Student: The target is a DUF4952 domain-containing protein from Stenotrophomonas, with this sequence: MSNPMFHPALYVLLLASLSGDRAPAQALADWELQGRADGLARPDTRCQDFLQAMGRKPAGLEYVGCTQDDVSYIKPMQAHYRVAGARAEQVEAYLHATFGMPVLRYTCCGWSNGGPYTWREGADTLRYQIGMGVESLPHDRAEWRRIEAFNVTVEVFRQSP

The starting minibinder is: MKREELERAARYFFKKGGPEALEPAYEGAEAMAFARGERLTEDDYRFLESKVEELAREEARRR

Co-folded model of the target and the binder:
Amino acid sequence: MSNPMFHPALYVLLLASLSGDRAPAQALADWELQGRADGLARPDTRCQDFLQAMGRKPAGLEYVGCTQDDVSYIKPMQAHYRVAGARAEQVEAYLHATFGMPVLRYTCCGWSNGGPYTWREGADTLRYQIGMGVESLPHDRAEWRRIEAFNVTVEVFRQSP
Amino acid sequence: MKREELERAARYFFKKGGPEALEPAYEGAEAMAFARGERLTEDDYRFLESKVEELAREEARRR
């Protein structure tokens, strides 16, 4: 009753079974060769609440959805968030302390951290970008509590620029 | 991004830096758009450039 693993037919079936996964395996191999070093998301990454997934989502920050674009060259995934003005200073402080995001400054038309802030995180050193801001007429931080909501966007890429 | 926002950005940065305000205006507008999950369009960039040039012409006439 011994099982000879070297039957030619059995060997061929094993190879055909492995060949059935070529597209996912090729995508992962391409990522290993170049994408990882560029900080790209793994091929099987889903558009999702990225702050929650990394365990670094502050209280008060509401996930509103994730959008992805397969047409733009960098093929971004964007997680979108909102935070009530009454909680925005705590969220700003958390993002600053946790990731290094610059604190918001008032310029022409509202509050902004000054554009996409980039960091790398996790075992794959995935590149994240984050921005926080809101259109506002008042120039004073004390008025933040009257603003309905600030926006936060977290972005990852699936293709190098 | 709305034309009103782009115009305010152009005026703000022109007041600070004069004719060299274009790159700062681009950067400022890009920052506001990114927070909302948006990117400036080619038309948005052209509008900013046109507005900064207009402001420069107005300043030159007032001398």
């Amino acid at each position: 009753m011994s099982n000879p693993m070297f039957h030619p037919a059995l060997y061929v079936l094993l190879l055909a079974s492995l060949s059935g996964d070529r597209a996912p395996a090729q995508a992962l191999a391409d990522w290993e060769l170049q994408g990882r070093a560029d900080g790209l998301a793994r091929p099987d990454t889903r558009c999702q609440d990225f702050l929650q997934a990394m365990g670094r989502k502050p209280a008060g920050l509401e996930y509103v959805g994730c959008t992805q674009d397969d047409v733009s060259y960098i093929k971004p995934m964007q997680a979108h968030y909102r935070v009530a003005g009454a909680r925005a200073e705590q969220v700003e402080a958390y993002l600053h302390a946790t990731f290094g995001m610059p604190v918001l400054r008032y310029t022409c038309c509202g509050w902004s951290n000054g554009g996409p802030y980039t960091w790398r995180e996790g075992a794959d050193t995935l590149r994240y970008q984050i921005g926080m801001g809101v259109e506002s007429l008042p120039h004073d931080r004390a008025e933040w509590r009257r603003i309905e909501a600030f926006n936060v966007t977290v972005e990852v890429f699936r293709q190098s620029p | 991004m709305k034309r009103e926002e782009l115009e305010r950005a152009a005026r703000y940065f022109f007041k600070k830096g004069g004719p060299e305000a274009l790159e700062p205006a681009y950067e400022g507008a890009e920052a506001m758009a990114f927070a909302r999950g948006e990117r400036l369009t080619e038309d948005d960039y052209r509008f900013l450039e046109s507005k900064v040039e207009e402001l420069a012409r107005e300043e030159a006439r007032r001398r």

Tutor: Every structure and binding outcome here comes from computation, not experiment.

Student: What does the binder swap G37H do?

Tutor: Predicted affinity is lower. G37, in the loop after helix 2, hydrogen-bonds through its backbone to target T153. Histidine still bonds to T153 and packs against it and target H80, but the loop may need a backbone shape that comes more easily to glycine. The starting design remains the template, the best so far.

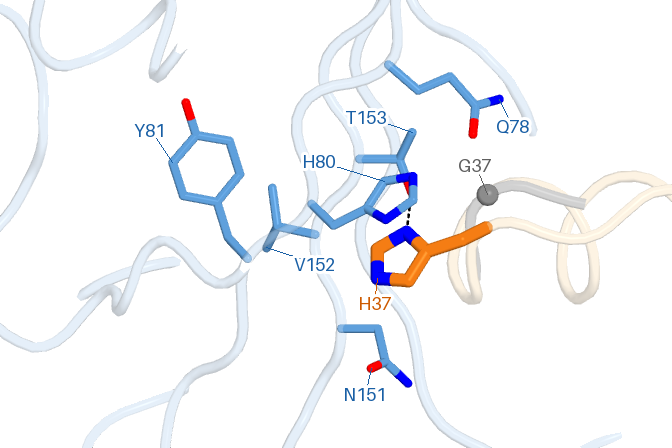
G37H, with the old side chain in gray, the new one in orange, and target residues including H80 and T153 in blue. In every panel, a dashed line is a polar contact in that particular model; the text goes by what most predictions agree on, which may be fewer bonds.

Student: What about F34Y, in helix 2?

Tutor: Predicted binding is reduced. F34 lies against target P116, Q129, I130, G131 and E155, with its backbone bonded to T153. Tyrosine adds a hydrogen bond to E155 but loses Q129 and the backbone bond, suggesting that its hydroxyl shifts a well-seated ring.

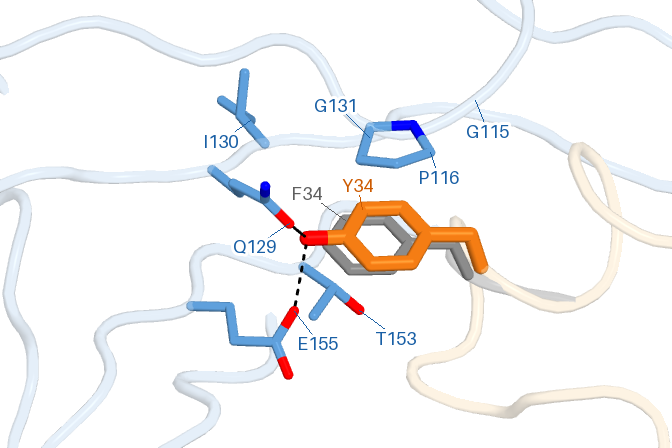
F34Y with target P116, Q129, I130, G131, T153 and E155.

Student: And Y12F together with G37R?

Tutor: That candidate is a far poorer predicted binder. Y12, in helix 1, rests on target T107 and C108, and G37 bonds to T153. With both replaced, no reliable binding arrangement emerges, and I cannot separate their effects.

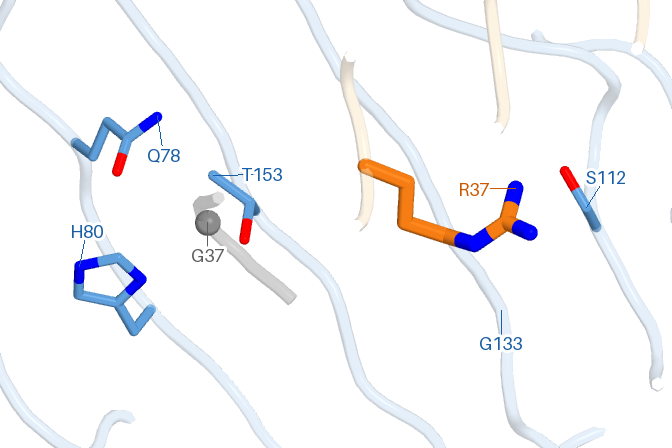
G37R laid onto the template's pose, near target Q78, H80 and T153.

Student: How does R8T fare in helix 1?

Tutor: Predicted binding is essentially unchanged. The salt bridge from R8 to target E135 gives way to threonine packing on target C109, while binder M32 loses target G110. The bridge seems replaceable, but the template keeps arginine.

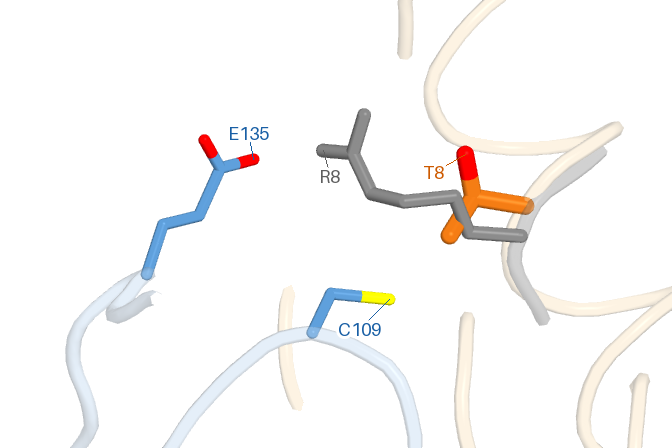
R8T beside target C109 and E135.

Student: What happens with G37A?

Tutor: The modelled interface deteriorates sharply. In place of the loop's bond to target T153, there is no dependable docking at all. Alanine does worse than the larger histidine, so bulk alone is not the explanation; glycine's backbone freedom may be what matters.

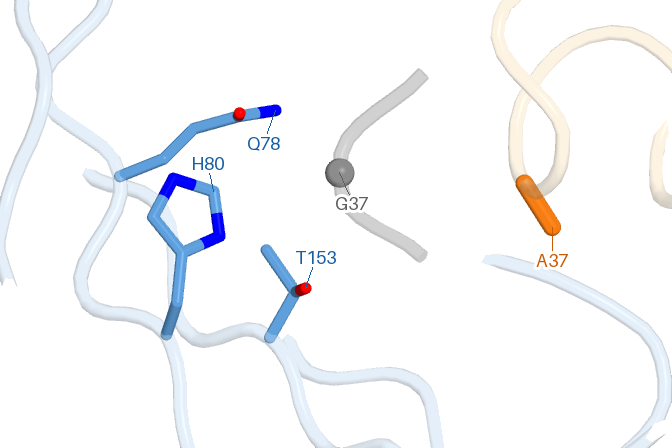
G37A laid onto the template's pose, with target Q78, H80 and T153.

Student: And A35K, in helix 2?

Tutor: Predicted affinity is much lower. A35 sits against target M132 and G133 and bonds through its backbone to T153. The lysine candidate finds no convincing placement, probably because a long, charged side chain cannot fit where the helix lies so close to the strand.

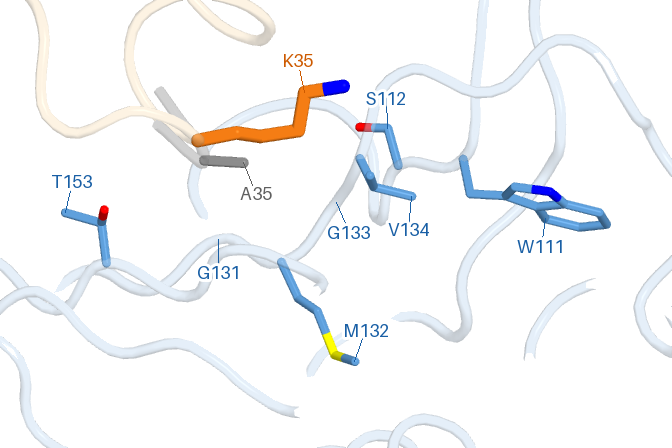
A35K with target S112, M132, G133 and T153.

Student: What do E5Q and K16E do together?

Tutor: They leave predicted binding about the same. In helix 1, E5 sits near the like charge of target E135, whereas glutamine hydrogen-bonds to it. Position 16 has no lasting target contact with either residue. Neither swap is kept.

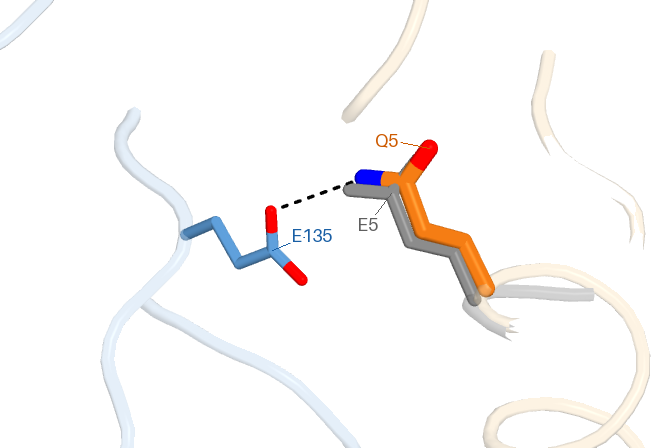
E5Q beside target E135.

Student: And E5Q alone?

Tutor: The modelled interface again holds level. Glutamine keeps the packing on target E135 and replaces repulsion with a hydrogen bond. That sounds helpful, but perhaps water already softens the repulsion. E5 stays.

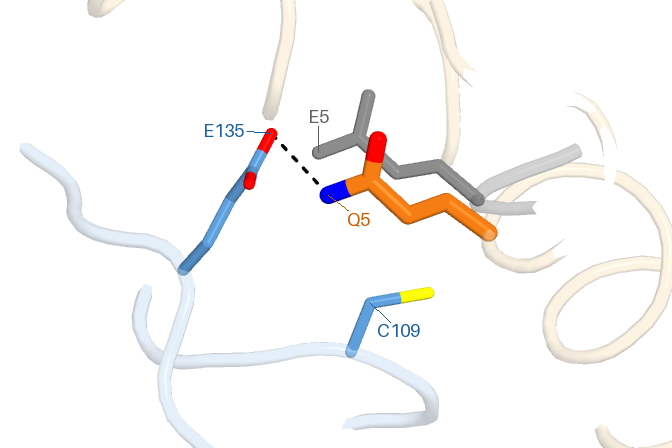
E5Q with target C109 and E135.

Student: What about R36L, at the end of helix 2?

Tutor: Predicted binding is improved. Arginine only grazes target H80, N151 and T153, while leucine packs against E135 and N151. Binder M1 and R8 also reach target C109 and L137, though A35 loses G133. A compact, nonpolar side chain may settle better here than a flexible, charged one. This candidate becomes the template.

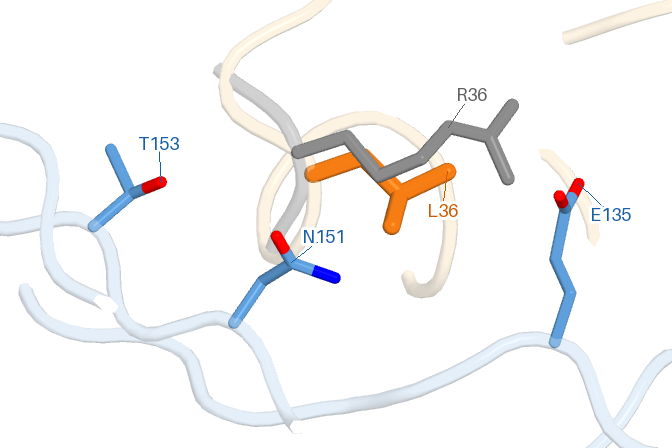
R36L with target E135, N151 and T153.

Student: On that template, what does R8K do?

Tutor: Predicted affinity hardly moves. R8 now packs on target L137, and lysine merely brushes L137 and C108. As with threonine, the position appears tolerant, and the template stays as it is.

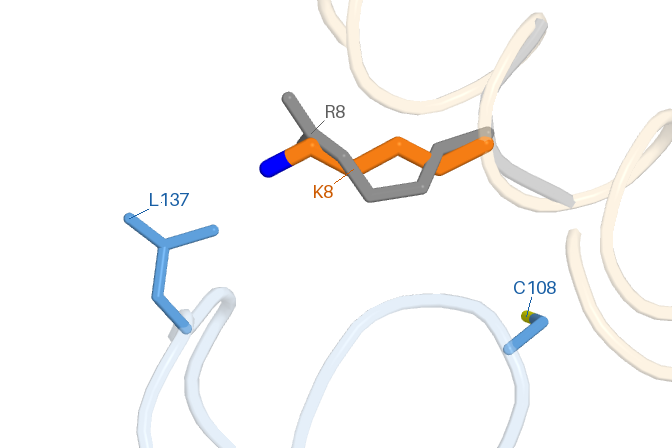
R8K near target C108 and L137.

Student: And A31S with G37V?

Tutor: Predicted binding is greatly reduced. A31, in helix 2, rests on target G114, and G37 bonds to T153, but this candidate has no trustworthy bound position. Earlier results make valine a suspect, although serine's share is unknown.

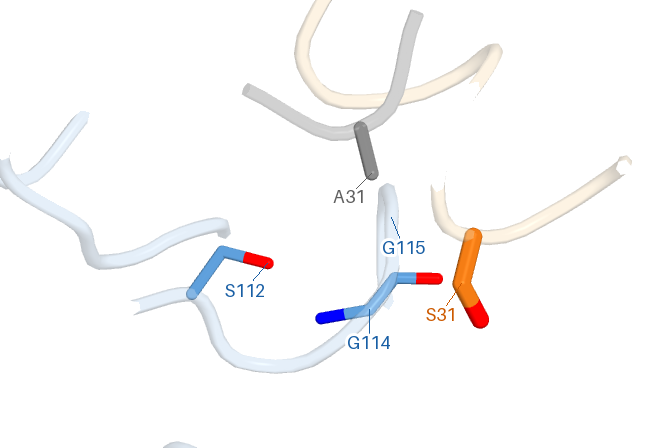
A31S laid onto the template's pose, near target S112, G114 and G115.

Student: How do R8Q and L36M fare?

Tutor: The pair makes a poorer predicted binder. Glutamine gives up target L137 and only skims C109. Methionine keeps leucine's contact with target E135 but loses N151, and binder M1 and M32 both leave C109. Since position 8 has been tolerant, I suspect L36M, without being able to isolate it.

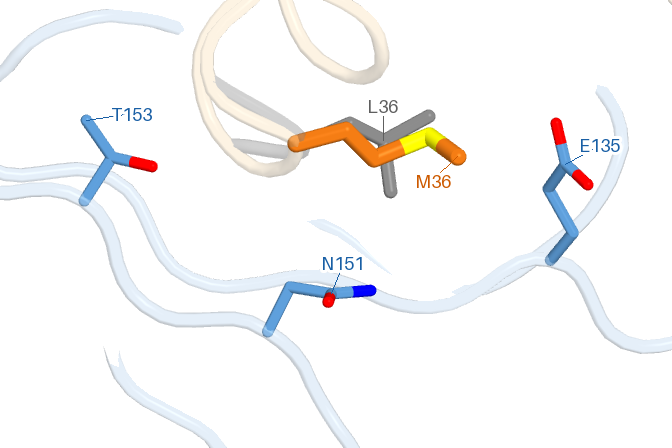
L36M with target E135, N151 and T153.

Student: What about M32I with R39E?

Tutor: Predicted affinity is far lower, and no credible complex forms. M32, in helix 2, normally spreads over target C109, G110, V134 and E135, while loop residue R39 forms salt bridges with target D69 and E155. Branched isoleucine may fit badly, glutamate may be repelled by those acids, or both.

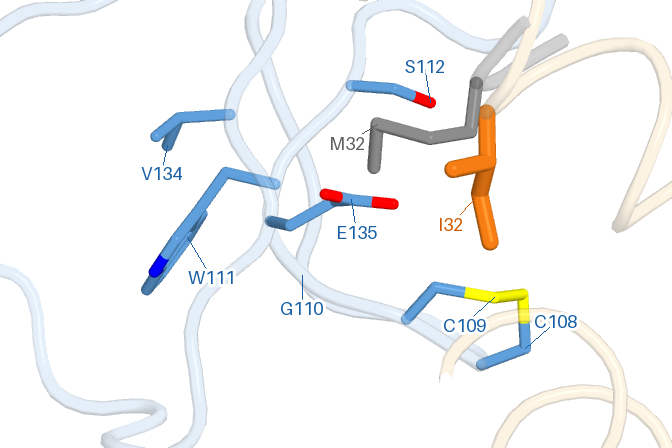
M32I laid onto the template's pose, with target C109, G110, V134 and E135.

Student: And F13D with L36M?

Tutor: The modelled interface deteriorates. F13, in helix 1, packs on target C108, whereas aspartate makes no steady contact. Methionine trades leucine's packing for glancing contact with target N151 and T153. Binder M1, R8 and A9 lose their packing too. Either swap could contribute, though a charge seems ill suited to covering a cysteine.

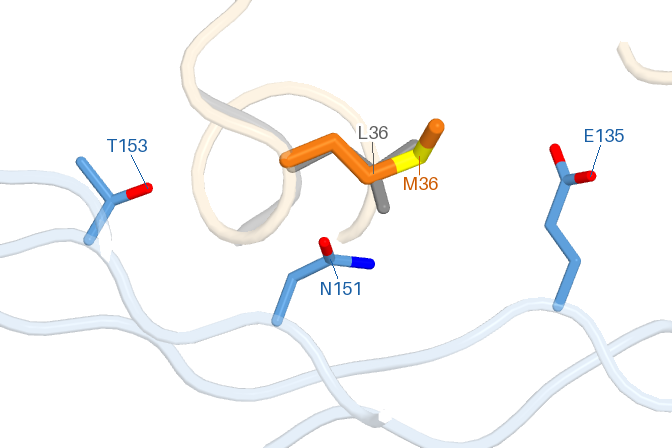
L36M near target E135, N151 and T153.

Student: What does A35N do?

Tutor: It is a much poorer predicted binder. Asparagine keeps alanine's contacts with target M132 and T153, touches G133, and adds hydrogen bonds to S112 and the M132 backbone. Yet binder M1, R8 and L36 lose target C109, L137 and E135, respectively. As with lysine, I infer too little room, with the local gains coming at the expense of the wider fit.

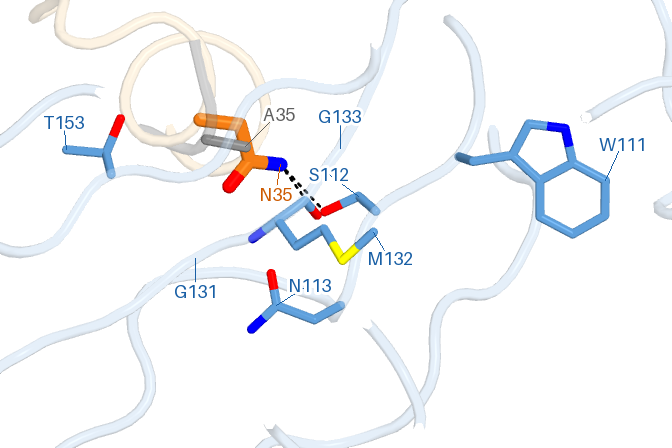
A35N with target S112, M132, G133 and T153.

Student: And A9Y with Y12G, both in helix 1?

Tutor: Predicted affinity is higher. Y9 covers target C108 and C109, where alanine reached only C108. G12 surrenders tyrosine's packing on target T107 and C108, but binder F13 picks up T107, and R8 regains its bridge to E135. M1 and M32 leave target C109, and R8 leaves L137. Moving the ring one helical turn may suit this patch, though neither swap earns the credit alone. Both enter the template.

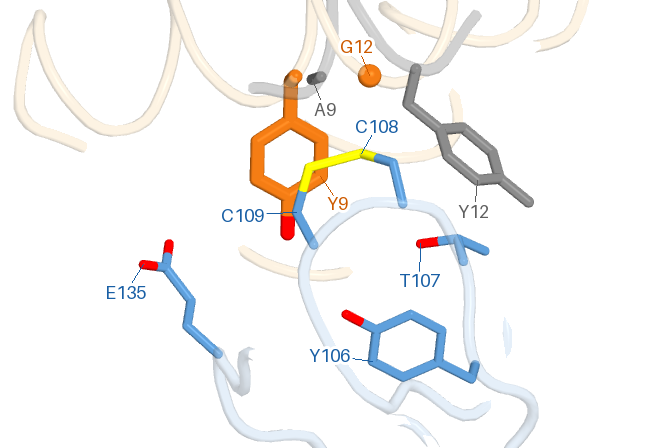
A9Y and Y12G with target T107, C108 and C109.

Student: What about F13L with M32A?

Tutor: Predicted binding is reduced. Leucine keeps target C108 but loses T107, and alanine abandons methionine's packing on target G110, G133, V134 and E135. New contacts from binder A35 to target G133 and from G37 to target Q78 do not compensate. Both side chains shrink, so lost coverage is the likely cost.

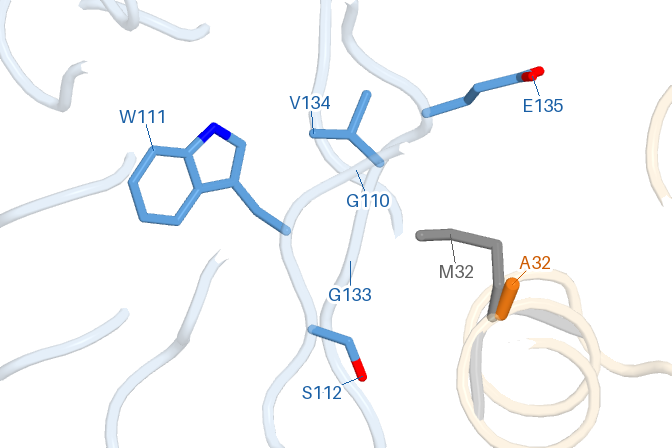
M32A with target G110, G133, V134 and E135.

Student: And G37N?

Tutor: Predicted affinity is lower. Asparagine packs on target Q78, H80 and T153 but loses glycine's backbone bond to T153. Binder F34 and L36 gain packing on target T153 and E135, while R8 loses its salt bridge. Again, the loop seems to need glycine's geometry more than extra contact.

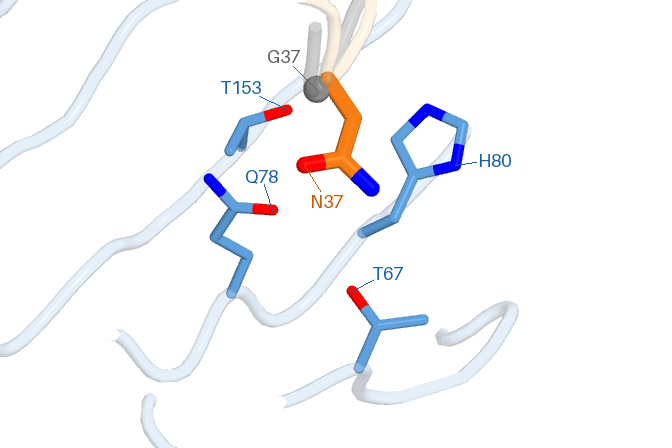
G37N with target Q78, H80 and T153.

Student: Which design comes out best overall?

Tutor: The template carrying A9Y, Y12G and R36L is a far better predicted binder than the start, with a confidently modelled interface. Its sequence is: MKREELERYARGFFKKGGPEALEPAYEGAEAMAFALGERLTEDDYRFLESKVEELAREEARRR

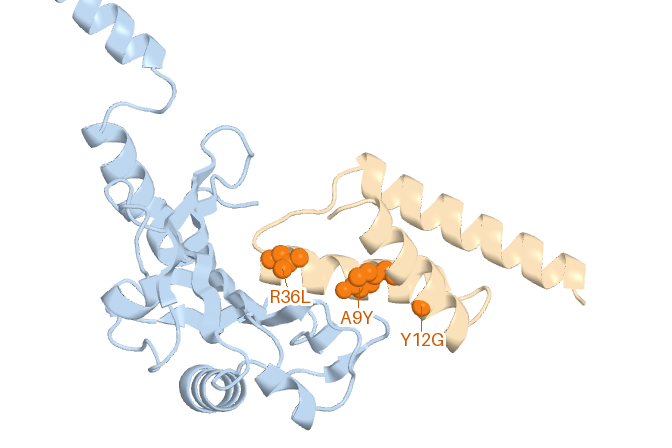
The final complex, with the target in pale blue, the binder in pale orange, and side chains that differ from the start as orange spheres.

Student: So what does this target want from a binder?

Tutor: The predictions favor helix 2 and its following loop lying close against the target's strands, with the backbones of F34, A35 and G37 bonded to target T153. They prefer phenylalanine at 34, a small alanine at 35, leucine at 36 against target N151, and glycine at 37. They are also consistent with keeping A31 on target G114, the long M32 over target G110 and V134, and the positive R39 beside target E155, although those were changed only in pairs.

In helix 1, they favor aromatic rings at 9 and 13 covering target T107 to C109, alongside glycine at 12. Positions 5 and 8 are forgiving, and tuning their interactions with target E135 brings no clear predicted gain. Avoid replacing G37, enlarging A35 or adding a hydroxyl to F34, even when the swap offers a new hydrogen bond.